# Mutating a minibinder against an LTXXQ motif family protein

The target is an LTXXQ motif family protein.

Target sequence: MHLTPEQLEQVNSEVKRFATDLNLSSDQKEKLQTAFQDARGKLGDYMKDHPGITKADIVKEVSGQRDQIRKRVVNFLNPDQLKKWDSEIAKAKDFLGHHMA

Starting binder: SAEEAEEIAYEVFEEVAEKLGLSPEKRSYALKFFALRAEGELEEISEELEEFERRFLEAFREALERRGVKIVNPFQLYLYLYMVLMRNMEKMLQ

Here is the predicted structure of the unmutated complex.
């Protein structure tokens, strides 16, 4: 993908906006970091315990970790933050389906 | 150790991304792409994205194995990439 300097800055800004646009408190940042750390740990444990992974196993485990992360953020994000969380995930999906060529 | 393999995967991701010409900005998008593929969310993708996926995973596997990370099952590559994504998300919060 070849971008002009202006397009490159816009793309870069949108990628970084997710973290800043949520306007997370220090406590919310800590809880979210913990959720990501726990997901990484569980995936590491899963891989060690399951050397014969199928495609269906990957989909189940990865989507399960995604769902667990969201389940945790529901407990500490306010409704506006959660709406933004879901919106940015949906935007990333749409962008990646059309633009990573 | 598991921590060591994870650090290697992070370094290898950056190495492969650079080799394949991904700008720093597109590396985060690439990780999200692989995450969505692993979740079953992007089943129909363009031929260009299919070729990108194949080339990246092949290079990623080769680089991991060069560093001593044994890949018994190619689907393990998606798990490593998901862990790299999680580490990148943690860094964004700092």

All structures, and all verdicts on whether binding rises, falls or holds steady, are computed rather than measured.

## Trial 1

E25K/Y80H/M86R makes the modelled interaction weaker. In the starting binder, E25 touches target N12, Y80 meets target M47, and M86 lies against target F36 and R40. An arginine beside target R40 might be repelled, but the variant cannot be placed reliably, so its contacts offer no explanation.

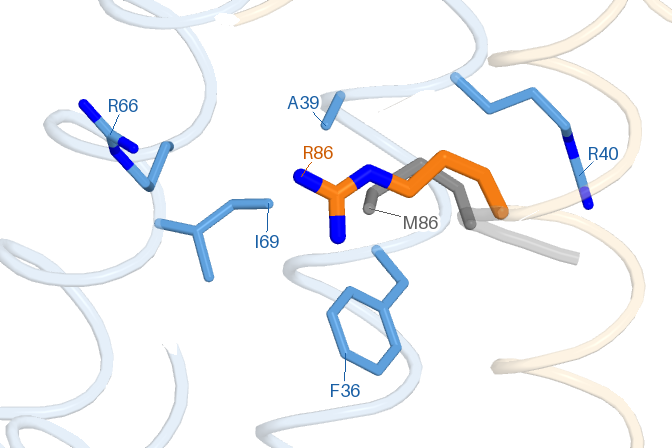
M86R near target F36 and R40, with the old side chain gray, the new one orange and target residues blue. Each close-up shows one of several predicted models, with close polar atoms joined by dashes; the text goes by what most predictions agree on, which may be fewer bonds.

## Trial 2

With E39R/M89F/E90N, the modelled interaction gets much weaker. Binder E39 and E90 originally form salt bridges with target R66 and R40, respectively, while binder M89 meets target F36. Removing both acids is a plausible cause, although the new binding geometry is uncertain.

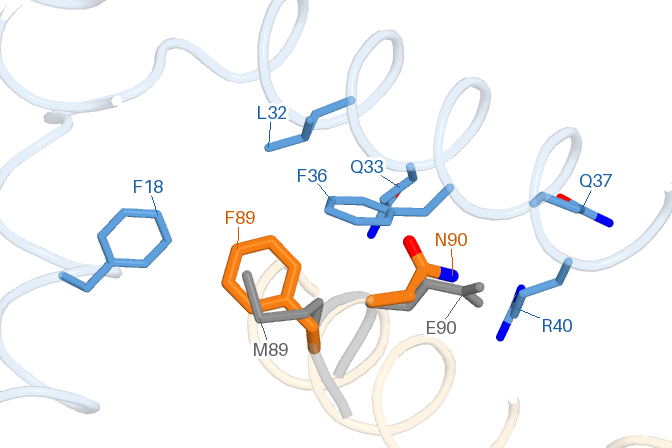
E90N and M89F near target F36, Q37 and R40.

## Trial 3

E6D/E39N/L93R weakens the modelled interaction greatly. It shortens the acid paired with target R40, neutralizes the one paired with target R66, and puts a charge where leucine touched target L32, Q33 and F36. Any of these could hurt, and no dependable structure distinguishes them. The starting design remains the running best.

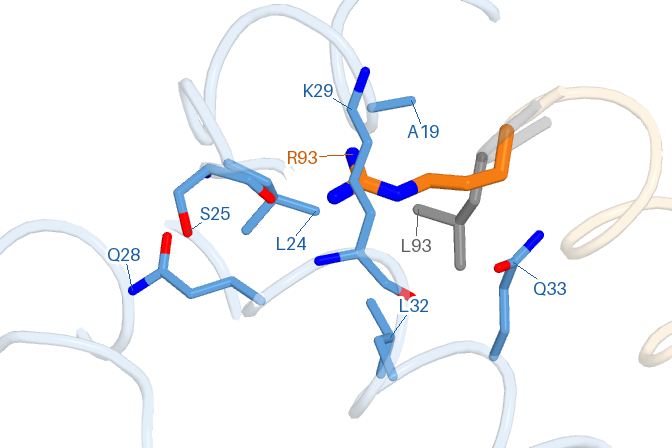
L93R near target K29, L32 and Q33, with the variant overlaid on the earlier design's pose.

## Trial 4

K26E/Y29K/M86L makes the modelled interaction stronger and becomes the running best. Binder L86 keeps methionine's contacts with target F36 and R40 and adds target A39. Binder position 26 loses its faint touch on target M100, and position 29 gives up target V11, V15 and L96, retaining only F95. A better-fitting leucine may outweigh these losses, but its effect is not isolated.

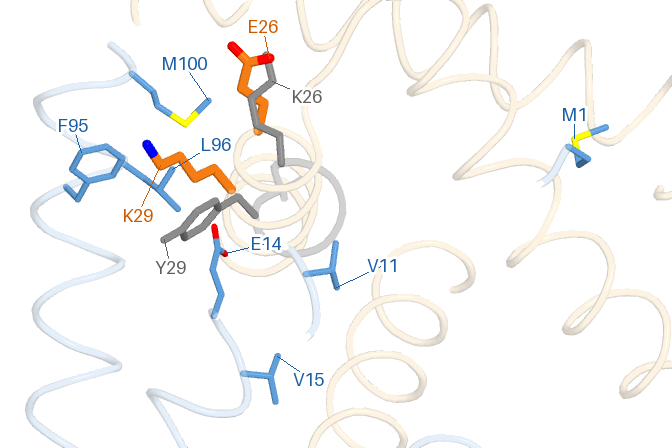
Y29K and K26E near target V11, F95, L96 and M100.

## Trial 5

After A2V/L20M/F75L, the modelled interaction is stronger, and all three mutations carry forward. Binder V2 reaches target G44 and K48, where alanine had no lasting contact. Binder L75 keeps target I53, T54 and K55 but misses I58 in this model, and neither residue at position 20 engages the target. Valine's extra nonpolar surface is one possible source of the gain.

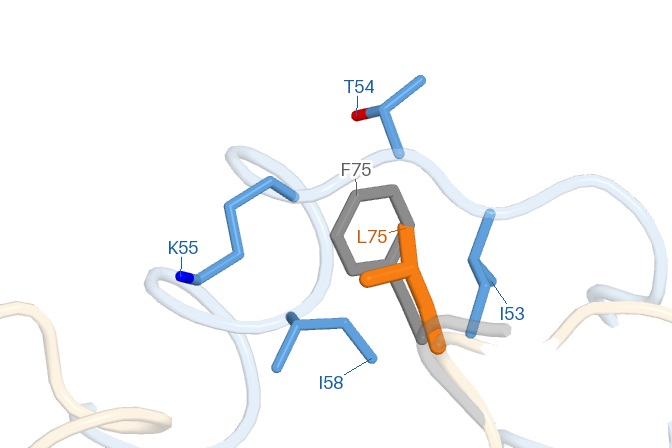
F75L beside target I53, T54, K55 and I58.

## Trial 6

K32E/A63I/R87I gives a weaker modelled interaction. Binder E32 gains a salt bridge to target R66 while binder E41 loses its own, suggesting an exchange of partners with little benefit. Binder I87 sits against target R40, which arginine only grazed, but binder M83 loses that contact. Position 63 stays outside the interface, so contacts cannot reveal its effect.

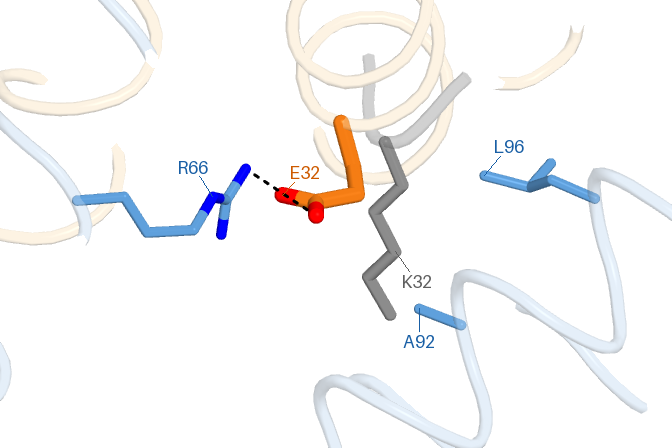
K32E near target R66, A92 and L96.

## Trial 7

K29Y/L49M/R87I strengthens the modelled interaction and becomes the running best. Where lysine met only target F95, the restored tyrosine also covers target V11, A92 and L96 and hydrogen-bonds to target E14. Binder M49 keeps target M100 and joins binder L22 and F52 around target M1. Binder I87 rests on target R40.

Broader hydrophobic burial probably helps. R87I also appears in the weaker variant of trial 6, which shows why one mutation cannot be judged by its group's result.

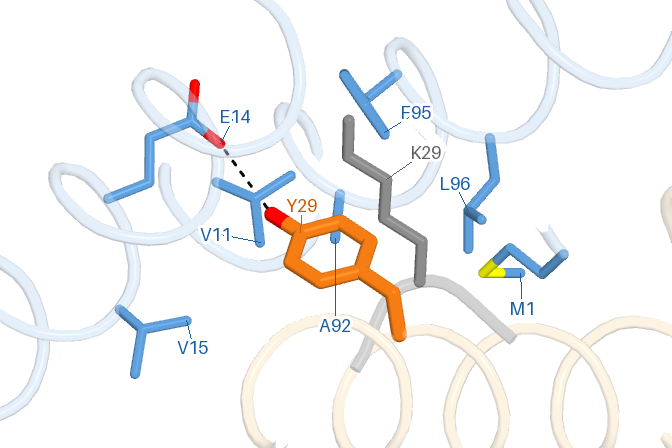
K29Y among target V11, E14, A92, F95 and L96.

## Trial 8

The modelled interaction with E39L/L86I/L93D is much weaker. Binder L39 still touches target V62 but cannot form a salt bridge with target R66. Binder D93 loses leucine's packing with target L32 and F36 and the backbone hydrogen bond to target K29. Since binder I86 keeps leucine's partners, the other two mutations are likelier causes.

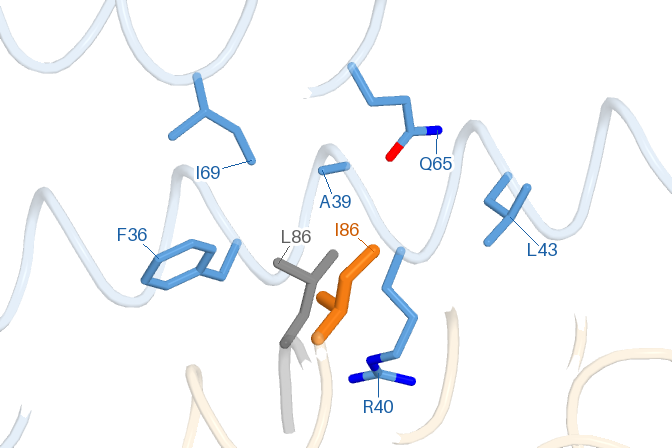
L86I beside target F36, A39 and R40.

## Trial 9

Y29W/E41W/Q76V leaves the modelled interaction far weaker. Binder W29 covers tyrosine's patch but lacks its hydrogen bond to target E14. Binder W41 lies along target K93 without the former salt bridge, and V76 only brushes target M47, which glutamine met fully. Added bulk apparently cannot replace these specific interactions.

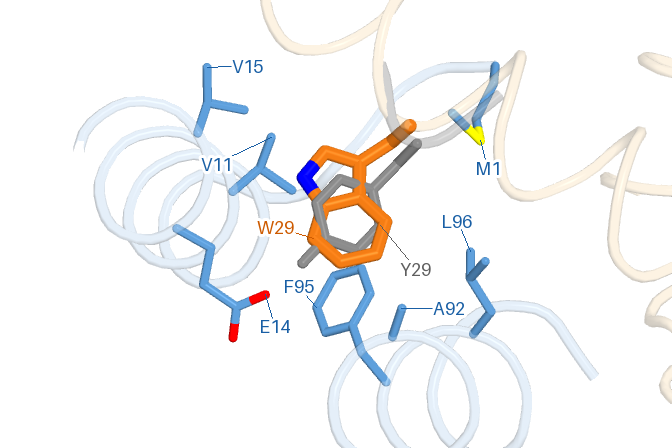
Y29W among target V11, E14, F95 and L96.

## Trial 10

Under F33Y/F52M/L79F, the modelled interaction is essentially unchanged, so the running best stands. Binder F79 keeps target Y46, M47 and I58 and adds target L43, I53, E61 and V62. Binder Y33 extends from target L96 to M1 and M100, while binder M52 retains target M1. Lost contacts elsewhere, with target V11 and K55, may offset these additions: touching more residues need not improve a design.

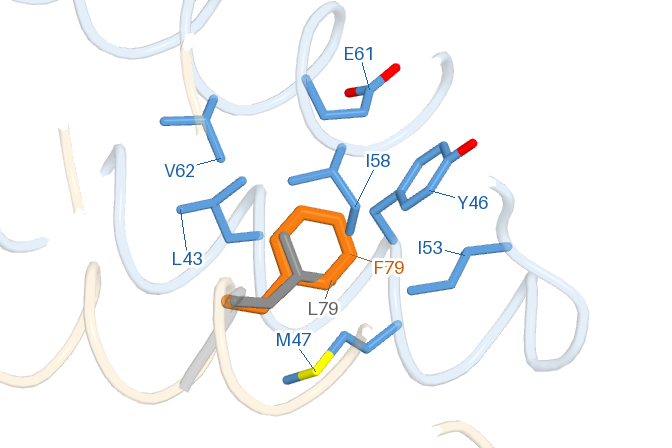
L79F among target L43, Y46, M47, I58 and V62.

## Trial 11

A38W/Y82E/L93V sharply weakens the modelled interaction. Binder W38 meets target K55 instead of V62, and the shorter V93 trades target F36 and the hydrogen bond to target K29 for target L24. Binder E82 gains a salt bridge with target R66, but holding a charge against nonpolar target L43 and V62 may cost more than the bridge returns.

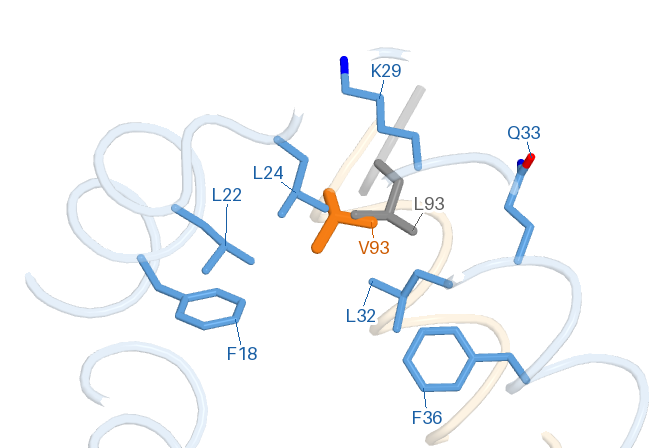
L93V near target L24, K29, L32 and F36.

## Trial 12

With K32M/S46W/L75Y, the modelled interaction gets weaker. Binder M32 remains marginal, and Y75 has the same partners as leucine in the running best: target I53, T54, K55 and I58. Binder W46 adds packing with target M100 and A101 and a hydrogen bond to the latter's backbone. These contacts do not explain the decline, though losses at target M1, V11 and A92 may contribute.

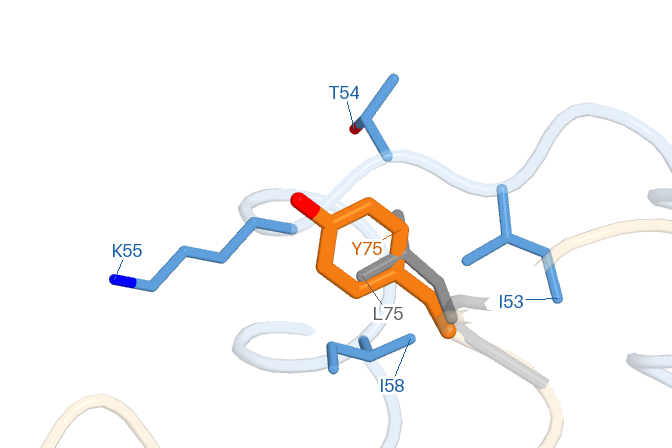
L75Y beside target I53, T54, K55 and I58.

## Trial 13

E25R/N73H/Y82Q produces a much weaker modelled interaction. Binder R25 brings a positive charge near target K16, and H73 loses asparagine's hydrogen bond to the backbone of target I53. Binder Q82 hydrogen-bonds to target Q65 but leaves target V62. Repulsion, a loosened loop and reduced packing could all play a part.

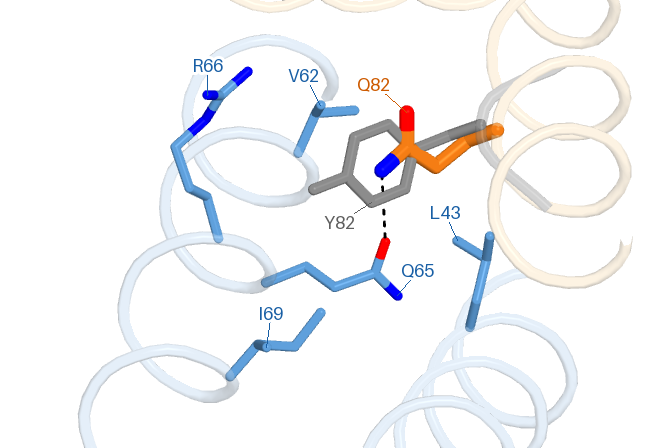
Y82Q near target L43, V62 and Q65.

## Trial 14

E26K/Y29K/M49K weakens the modelled interaction. In the running best, E26 now touches target L3 and L8 and hydrogen-bonds to the former's backbone, and lysine keeps none of this. Binder K29 again retains only target F95, while K49 loses target M1. These lysines seem poorly suited, at least together, to this largely nonpolar region.

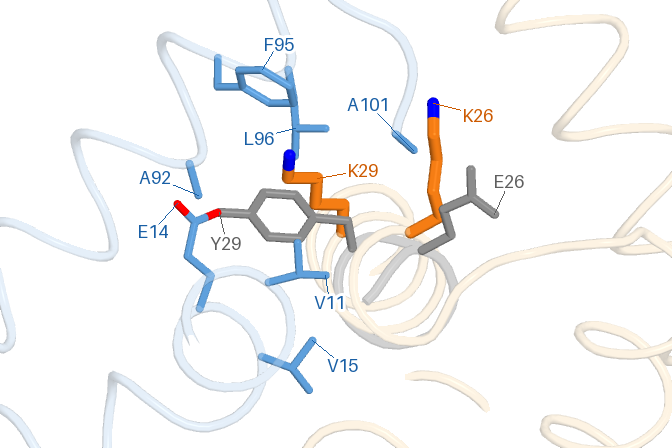
Y29K and E26K near target V11, E14, F95 and L96.

## Trial 15

Following L75D/Q76K/I87R, the modelled interaction is weaker. Binder D75 hydrogen-bonds to the backbone of target K55 but abandons target I53, T54 and I58. Binder K76 shifts from target M47 to P51 and I53, and binder R87 scarcely reaches target R40. The new hydrogen bond probably fails to repay the lost packing.

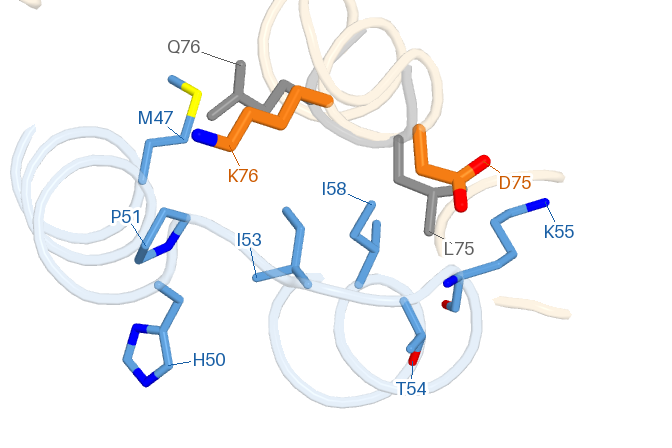
L75D and Q76K near target M47, P51, I53 and K55.

## Trial 16

A35I/R37Q/A38Y makes the modelled interaction far weaker. Binder positions 35 and 37 have at most glancing contacts before and after. Binder Y38 leaves alanine's place against target V62 for target K55, I58 and V59, and binder E39 loses packing against target R66. As with tryptophan in trial 11, a large ring may not fit where alanine does.

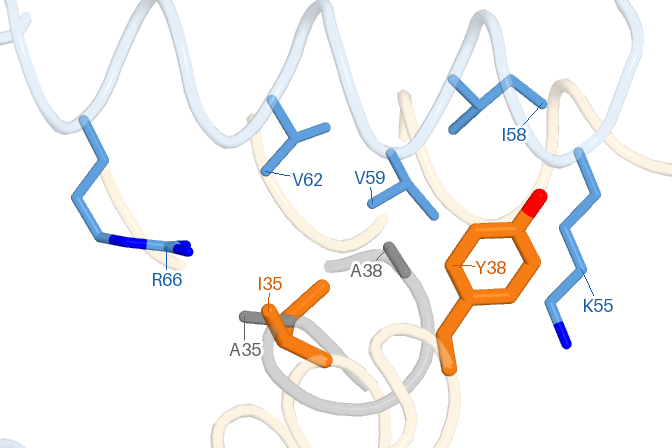
A38Y and A35I near target K55, V59, V62 and R66.

## Trial 17

With E6W/E26R/K32Y, the modelled interaction becomes much weaker. Binder W6 exchanges the salt bridge to target R40 for contact with target G44, while R26 loses target L3 and L8. Binder Y32 gains packing with target I89, A92 and L96, apparently too little to compensate for both glutamates.

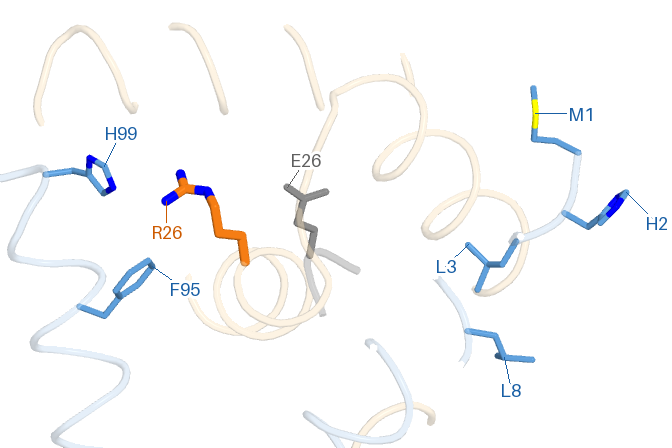
E26R near target M1, L3 and L8.

## What the target wants from a binder

The overall best design comes from trial 7, and its modelled interaction is far stronger than that of the start. It carries A2V/L20M/K26E/L49M/F75L/M86L/R87I, with Y29 restored.

Final binder: SVEEAEEIAYEVFEEVAEKMGLSPEERSYALKFFALRAEGELEEISEEMEEFERRFLEAFREALERRGVKIVNPLQLYLYLYMVLLINMEKMLQ

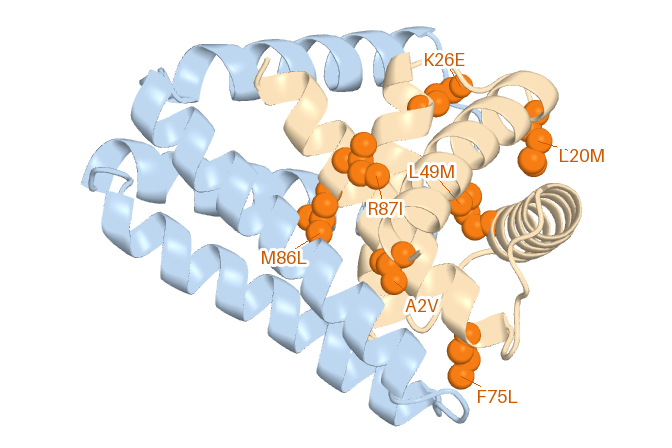
The final complex, with the target pale blue, the binder pale orange and side chains that differ from the start as orange spheres.

Because mutations come in groups, individual preferences are inferences. The predictions favor a largely hydrophobic face on binder helix 4. L75 and L79 cover the region around target I58, Y82 and M83 meet target L43, and L86, M89 and L93 gather around target F36. Elsewhere, they favor binder Y29 against target F95 and L96, a nonpolar M49 near target M1, and a small A38 beside target V62.

Around this core, the predictions favor matched polar partners: binder E6 and E90 for target R40, E39 for target R66, and E41 for target K93. Binder E26 and N73 add hydrogen bonds to the target backbone.

They disfavor removing those acids, placing charges at binder positions 49, 75, 82 or 93, shortening L93, and putting a bulky ring at position 38.